The starting design was a 94-residue helical minibinder set against a PRD domain-containing protein from Vagococcus acidifermentans. Its second helix ran along the target and supplied most of the contacts, with the first and third helices on either side. All structures and effects described here came from computational prediction, not measurement.

Target sequence: MISNERRGIVDVHTQKAEILTNSPDREALEKTMSFIDGLLSEKDIKPTPVQYVVMMNHVNEMIKRSITQDRLPEFDLEMFADVSEESLGMAMQVVECIGKLSEEEGYLLSIHFETAKNN

Starting binder sequence: PSKAEKLAILKERLVAKLKELKRLSANDPKDMKVYRDLLALVAKMLVSTNPEDAKGIVDLVEEDVKGKVKDKEVQKAIKELLEIARQIVEVLKE

Co-folded model of the target and the binder:
């Protein structure tokens, strides 16, 4: 019997499954996350389970925007002040992998790579 | 105000609170690590469209950062940041 104390661990796996189920393009999301897994492995970056789910959720939103062509909101540039060239480079590769996205998408995504890099 | 106007105001407040959290966290590497996780949450919240997905992410991050910060001023800023994030979730439901 699985105790209720493990609900948080199950919630991470449940959240991944729900993101995939609710994605407007699950195939694109799976392909993109496989590409990201490769980038992370190459750089020996190990996001926590929560960081990974947050990134996956963000990538799913990028895929939605690649379909709808909705614009990103204006951002405060200070949010990107500490992002390394390495993290931005990985994010730009993901933008190219998804396609039909503006360069601004790479800056926003780079935060998630930088956060995981600094574990 | 419209849903879009409410979201714009809340997102602006969220970023302002994040800047305050960065300043308060700057002198402690453990607090800076928590700041970075909340920076990633803010990045997600700025582009969120689905309230259930957004709520799920806020819940996961809140639990993940719980108990990691001892400084009461930093704790208060985190609490306020998460409250603004939850207000965004509620407006997304409209």
């Amino acid at each position: 019997m699985i105790s209720n104390e493990r609900r948080g661990i199950v919630d991470v796996h449940t959240q991944k499954a729900e993101i995939l189920t609710n994605s407007p393009d699950r195939e694109a999301l799976e392909k993109t996350m496989s590409f990201i897994d490769g980038l992370l492995s190459e750089k020996d970056i190990k996001p926590t389970p929560v960081q990974y789910v947050v990134m996956m959720n963000h990538v799913n939103e990028m895929i939605k925007r690649s379909i709808t062509q909705d614009r990103l909101p204006e951002f405060d540039l200070e949010m990107f002040a500490d992002v390394s060239e390495e993290s931005l480079g990985m994010a730009m590769q993901v933008v190219e992998c998804i396609g039909k996205l503006s360069e601004e998408e790479g800056y926003l995504l780079s935060i998630h790579f930088e956060t995981a890099k600094n574990n | 105000p419209s849903k879009a106007e409410k979201l714009a105001i809340l997102k602006e407040r969220l970023v302002a609170k994040l800047k305050e959290l960065k300043r308060l966290s700057a002198n402690d590497p453990k607090d800076m690590k928590v700041y970075r996780d909340l920076l990633a949450l803010v990045a997600k919240m700025l582009v969120s469209t689905n309230p259930e997905d957004a709520k799920g992410i806020v819940d996961l991050v809140e639990e993940d950062v719980k108990g990691k910060v001892k400084d009461k001023e930093v704790q208060k800023a985190i609490k306020e940041l998460l409250e603004i994030a939850r207000q965004i979730v509620e407006v997304l439901k409209e």

At the center, binder Leu39, Ala43, Leu46 and Val47 covered a nonpolar patch formed by target Phe75, Met79, Leu108 and Ile111. On one flank, binder lysines paired with acidic side chains, and on the other, the third helix lay over target Val50, Val53 and Val54.

The first step changed binder Lys19 to Arg. The first-helix lysine had formed salt bridges with target Asp76 and Glu78. In the presence of arginine, predicted binding appeared diminished. The bridge to Asp76 survived, but Glu78 was no longer engaged, suggesting that the broader guanidinium group fitted this acidic pair less well despite having the same charge. The starting design remained the current lead.

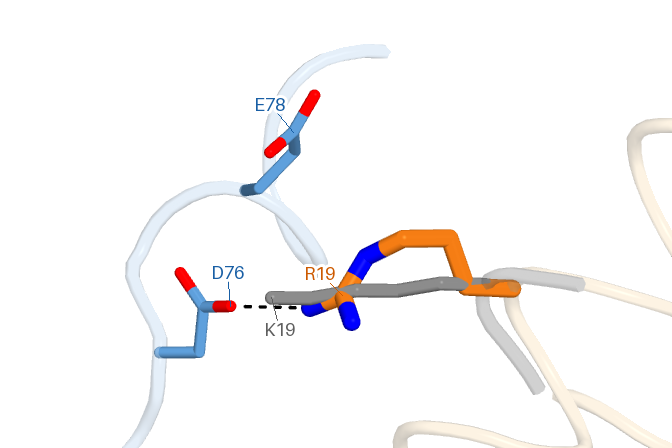
Lys19 to Arg beside target Asp76 and Glu78, with the old side chain gray, the new one orange and target residues blue. Throughout, dashed lines are the polar contacts of just the one model drawn; the text follows the consensus of the predictions, so the two can differ.

Next, binder Asp64, which rested against target Val50 from the third helix, was changed to Ile. This variant probably bound far more loosely than the current lead and was discarded. Isoleucine still met Val50, but binder Asp37 and Lys44 lost their hydrogen bonds to target Gln51 and Asn57. The branched side chain may have disturbed the seating of the helices, even though its neighbor was nonpolar.

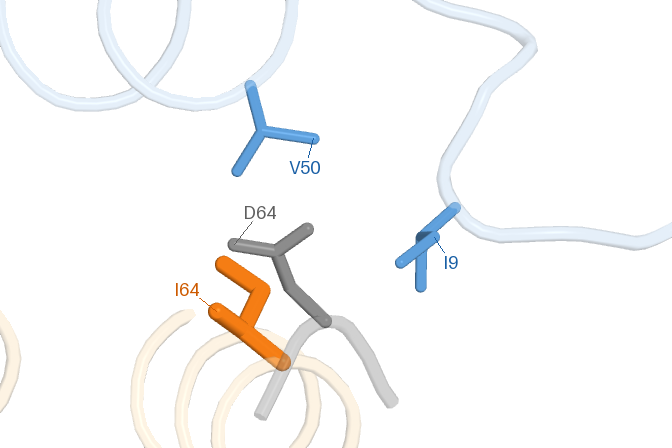
Asp64 to Ile, with target Ile9 and Val50.

Binder Ala40 to Tyr replaced a second-helix methyl group that only grazed target Val54, Ile111, His112 and Thr115. The modelled interface bound much worse, and the change was dropped. Tyrosine lay against Ile111, but the binder shifted, gaining contacts near target Met79 while losing the salt bridge to Glu78 and a hydrogen bond to Thr115. The ring was probably too large for the space.

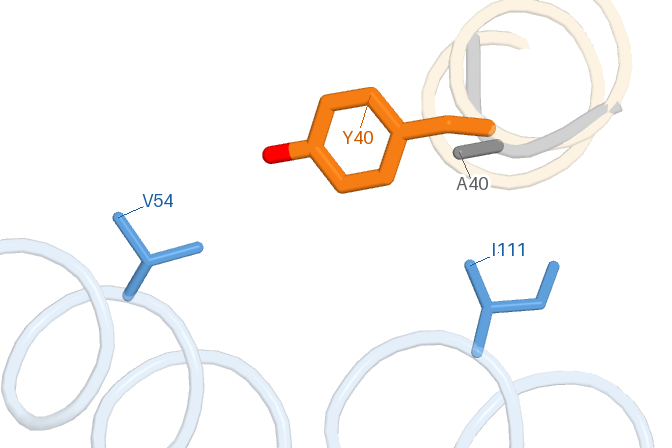
Ala40 to Tyr near target Val54 and Ile111, with the old binder laid onto the new pose.

The following step changed binder Val61 to Ala, at a third-helix position in light contact with target Val50 and Val54. In the prediction, this looked like a far worse binder than the current lead, so valine stayed. Alanine made no lasting contact, and the second helix lost interactions with target Asn57, Phe75 and Thr115. Such scattered losses suggest that the valine helped support the binder's own helical arrangement.

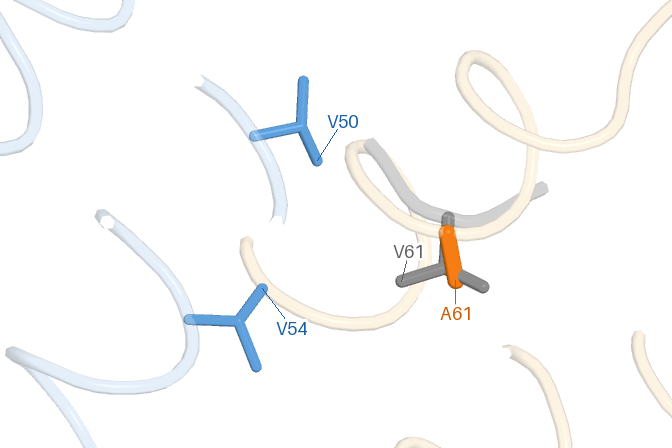
Val61 to Ala, with target Val50 and Val54.

Binder Asp53 to Asn altered a third-helix residue that had just brushed target Asn57. The change was expected to leave the binder better able to bind, and this variant became the current lead. Asparagine sat loosely among target Gln15, Glu18, Ile19, Asn22 and Asn57, while binder Lys44 gained contact with target His58 and binder Thr49 added a backbone hydrogen bond to target Glu61. The benefit may have come from this closer settling of the surrounding residues.

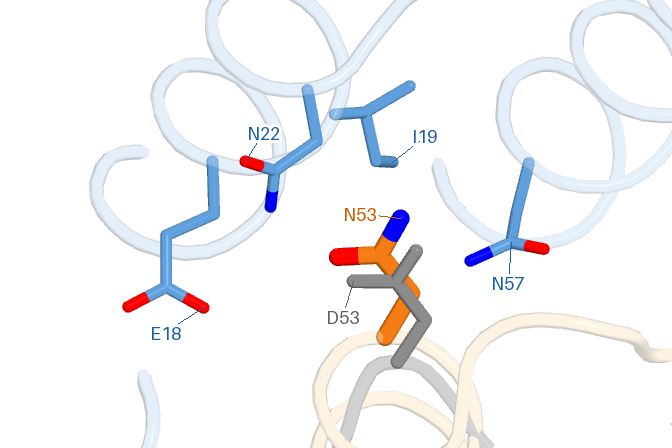
Asp53 to Asn among target Glu18, Ile19, Asn22 and Asn57.

The next step combined binder Ser48 to Ala with Leu60 to Asp. The serine, in the loop after the second helix, had lightly touched target Glu61, while the third-helix leucine nestled among target Val10, Asp11, Val12, Gln15 and Val53. With both changes present, computed binding appeared greatly diminished, and neither was kept. The binder adopted a different pose in which Asp60 had no stable partner. A charged carboxylate was plausibly a poor occupant of this valine-rich site.

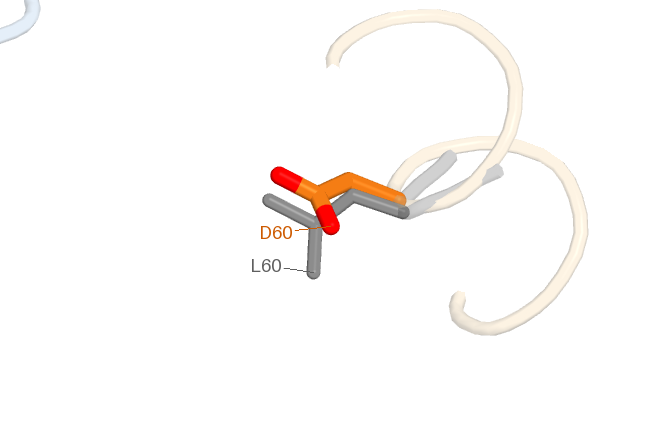
Leu60 to Asp, with the old binder laid onto the new pose and no target residue near enough to draw.

Binder Ser48 to Ala was then made alone, removing the hydroxyl near target Glu61. The prediction flagged it as probably looser than the current lead, and it was set aside. Alanine grazed Glu61 just as serine had, so the contacts did not explain the loss. The smaller penalty did suggest that Asp60 had contributed substantially to the preceding result.

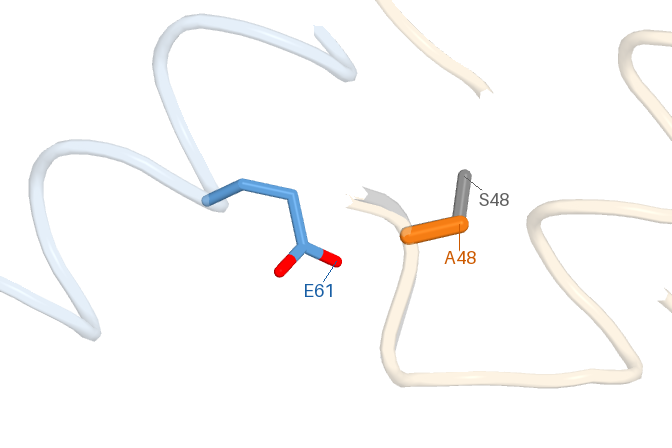
Ser48 to Ala beside target Glu61.

Binder Ala40 to Val was paired with Asn53 to Gln. In the current lead, the alanine rested on target Thr115 and the asparagine lay lightly near target Ile19 and Asn57. The modelled interface bound worse, and the pair was rejected. Valine additionally reached target Ile111 and His112, while glutamine lay toward target Glu61 and Lys64. Binder Ala43 lost its contact with Ile111, which hints at crowding by the valine, although either change could have been responsible.

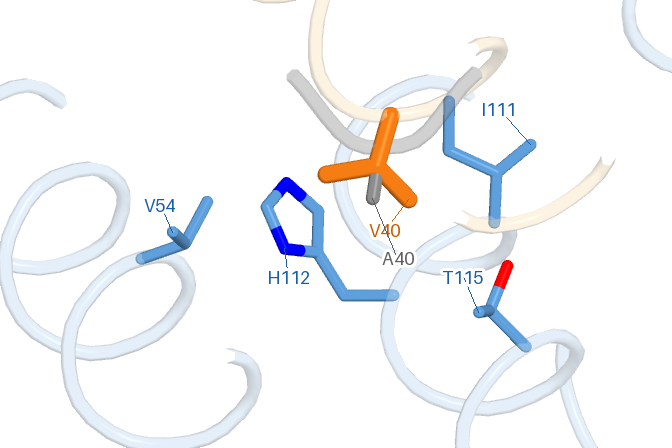
Ala40 to Val, with target Val54, Ile111, His112 and Thr115.

Another step joined binder Lys44 to Leu with Ile57 to Ser. The second-helix lysine had hydrogen-bonded to target Asn57, touched His58 and formed a salt bridge with Glu61. The third-helix isoleucine had leaned on target Val53, Val54 and Asn57. By prediction, the variant looked like a better binder, and it became the current lead with Asn53 retained. Leucine lay against target Val54, Asn57 and His58, while both Ser57 and the backbone of binder Asn53 hydrogen-bonded to Asn57. The smaller serine may have let the third helix approach more closely, but the two changes could not be credited separately.

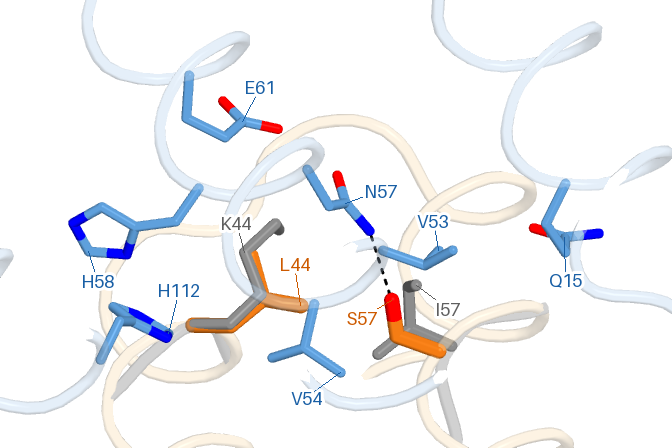
Lys44 to Leu and Ile57 to Ser around target Val53, Val54, Asn57, His58 and Glu61.

Binder Ser48, still at the edge of target Glu61, was next changed to Val. This was expected to leave the binder about as able to bind as before, and serine was retained. Valine made fuller contact with Glu61 to no evident advantage. The hydroxyl was therefore apparently dispensable in this design.

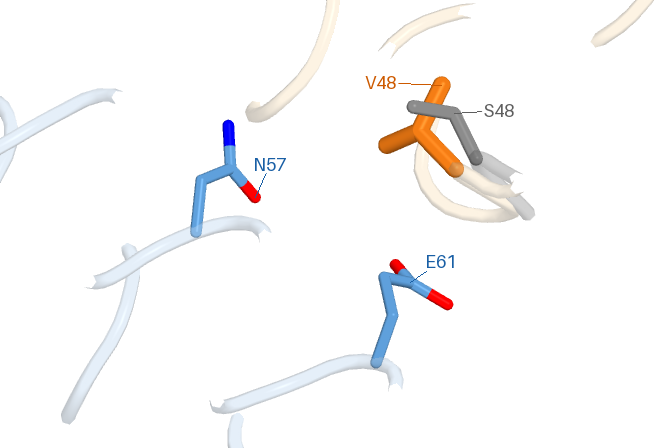
Ser48 to Val, with target Asn57 and Glu61.

Binder Leu44 to Ala was combined with Glu52 to Gln. The leucine had covered target Val54, Asn57 and His58, whereas the glutamate, on the third helix, only skimmed target Gln15. In the presence of these changes, predicted binding appeared essentially unaffected, and the current lead stood. Gln52 stayed peripheral, alanine made only faint contacts, and the backbone hydrogen bond from binder Asn53 disappeared. Unless the changes offset each other, leucine's bulk contributed little.

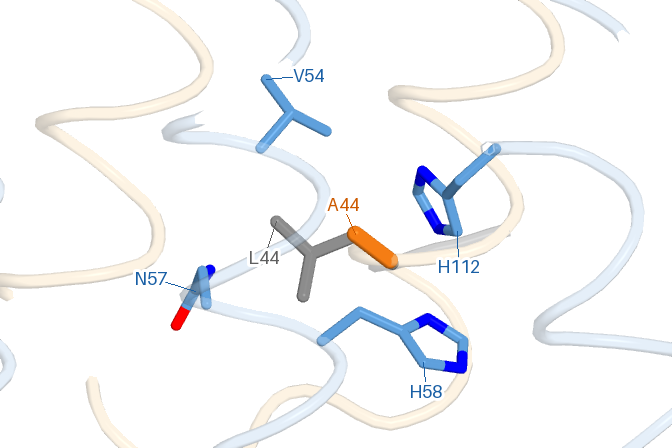
Leu44 to Ala near target Val54, Asn57, His58 and His112.

Binder Leu44 to Ser placed a small polar group at that same site over target Val54, Asn57 and His58. Its computed binding was probably indistinguishable from that of the current lead, which was kept. Ser44 hydrogen-bonded to target Asn57, while binder Asn53 and Ser57 stopped doing so. The target's amide seemed able to exchange partners at little cost.

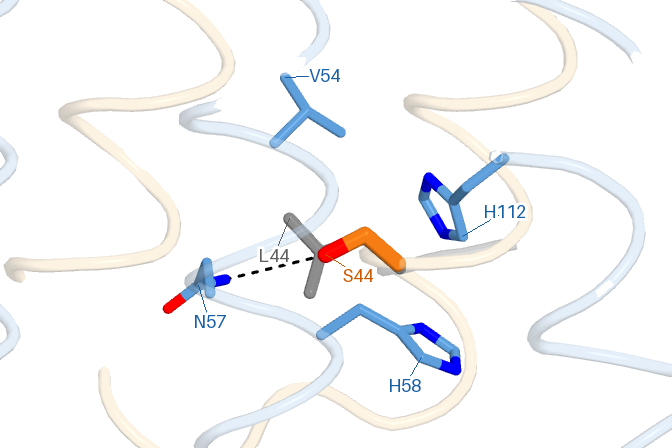
Leu44 to Ser, with target Val54, Asn57, His58 and His112.

The next step made binder Ser48 to Asn, beside target Glu61, together with Leu60 to Lys, in the site lined by target Val10, Val12, Val50 and Val53. The interface was predicted to bind worse, and both changes were dropped. Asparagine pressed against Glu61, and lysine hydrogen-bonded to target Gln15 but gave up Val10 and Val53. Reduced nonpolar contact was a likely cause, though a contribution from Asn48 could not be excluded.

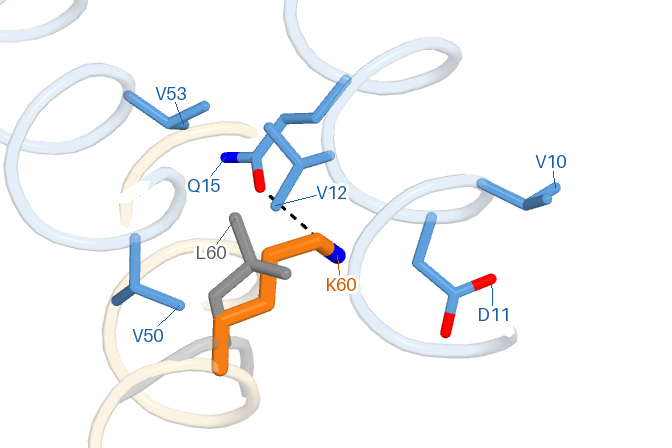
Leu60 to Lys among target Val10, Asp11, Val12, Gln15, Val50 and Val53.

Binder Leu44 to Gln put an amide where leucine had met target Val54, Asn57 and His58. In the model, this looked like neither a better nor a worse binder, and it was not carried forward. Glutamine touched the same residues, while contacts around target Met79 rearranged and the salt bridge to target Asp82 was lost. Position 44 seemed to accept a range of uncharged side chains.

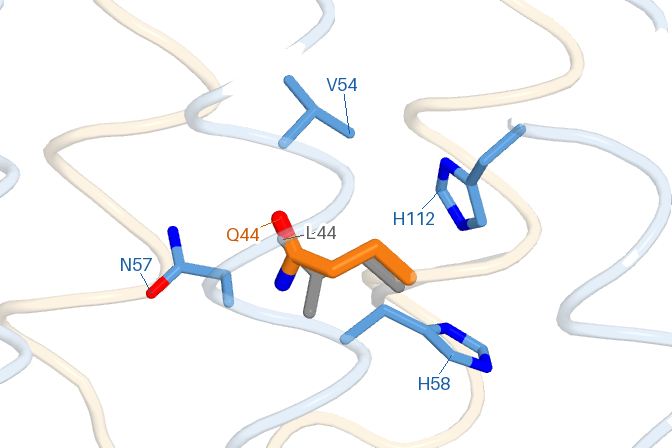
Leu44 to Gln beside target Val54, Asn57, His58 and His112.

Binder Ala43 to Val was paired with Glu52 to Met. The alanine sat on target Leu108 and Ile111, and the glutamate lay at the margin near target Gln15. The variant was expected to be just about as able to bind, so the current lead was unchanged. Valine kept alanine's partners, and methionine only brushed target Gln15 and Glu18. The central patch apparently had room for a little more bulk without rewarding it.

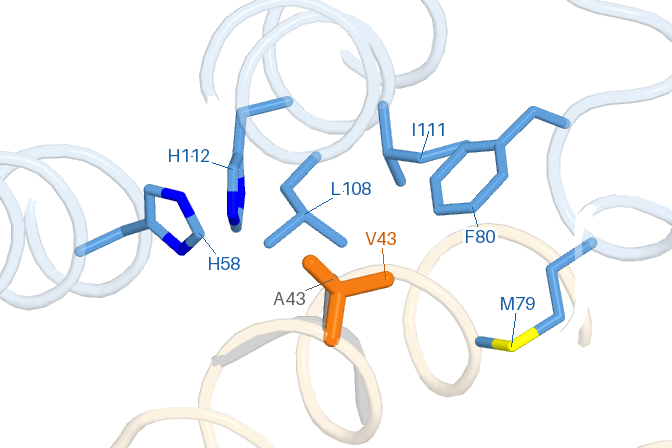
Ala43 to Val, with target Met79, Phe80, Leu108, Ile111 and His112.

Binder Asn53 to Asp restored the original residue where asparagine now touched target Ile19 and bonded through its backbone to target Asn57. With aspartate present, modelled binding appeared unaffected, and asparagine stayed. Aspartate preserved both interactions and added a hydrogen bond to target Asn22. The earlier advantage of asparagine thus seemed to depend on its surroundings, which now included binder Leu44 and Ser57.

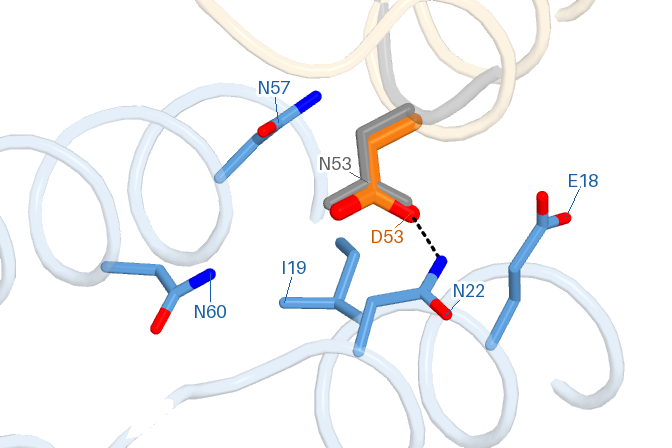
Asn53 to Asp among target Glu18, Ile19, Asn22, Asn57 and Asn60.

Binder Arg36 to Thr shortened a second-helix residue that lay against target Asn118 and made a backbone hydrogen bond to target Thr115. Predicted binding was probably no different from that of the current lead, and the change was not adopted. Threonine lost Asn118 but kept the hydrogen bond, suggesting that the long, charged side chain had added little.

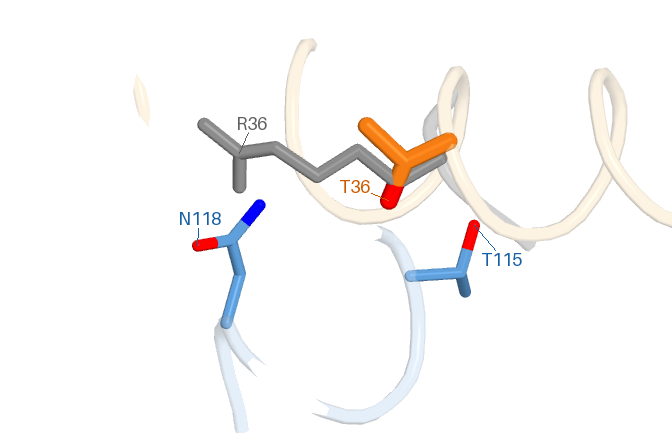
Arg36 to Thr beside target Thr115 and Asn118.

Binder Leu44 to Lys was combined with Leu60 to Phe. The first leucine had lain over target Val54, Asn57 and His58, and the second had reached from target Val10 and Val12 across to Val50 and Val53. The computed interface bound far worse, and the pair was rejected. The binder shifted, leaving lysine only faintly in touch with target Asn57 and Glu61. Phenylalanine met target Val54 but lost Val10, Asp11 and Val12, and hydrogen bonds to target Gln51 and Thr115 vanished. Since earlier leads had accommodated Lys44, the rigid ring was the likelier source of the shift, though it was never tested alone.

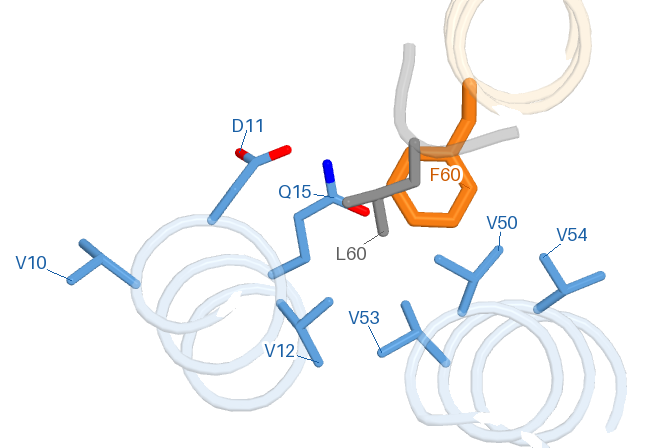
Leu60 to Phe, with target Val10, Asp11, Val12, Gln15, Val50, Val53 and Val54.

The best design overall carried Lys44 to Leu, Asp53 to Asn and Ile57 to Ser. Its interface was modelled with confidence, and it was predicted to bind far better than the starting design.

Final binder sequence: PSKAEKLAILKERLVAKLKELKRLSANDPKDMKVYRDLLALVALMLVSTNPENAKGSVDLVEEDVKGKVKDKEVQKAIKELLEIARQIVEVLKE

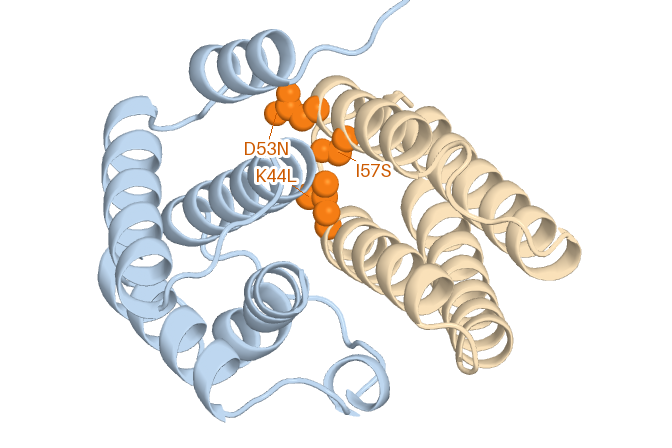
The final complex, with the target pale blue, the binder pale orange and side chains that differ from the start shown as orange spheres.

For this target, the predictions favored a nonpolar center, with binder Leu39, Ala43, Leu46 and Val47 covering target Met79, Leu108 and Ile111, and a small alanine at binder position 40. They favored leucine at binder position 60 in the target's valine-rich site, supported by binder Val61 and Asp64. Around the rim, binder Lys19 and Lys22 met the target's Asp76, Glu78 and Asp82, while binder Asp37 and Thr49 hydrogen-bonded to target Gln51 and Glu61. Near target Asn57, the preferred combination was a small polar residue at binder position 57 and an uncharged one at 44, with either asparagine or aspartate at 53 once those were in place. Binder positions 36 and 52 appeared permissive.

The predictions argued against bulk at binder position 40, arginine at 19, alanine at 48 or 61, and isoleucine at 64. Every variant with a charged or aromatic residue at 60 also fared worse, although each carried a second change. The largest predicted losses came with disturbed contacts well beyond the altered residue, so the favored side chains were those that fitted locally while leaving the helices seated.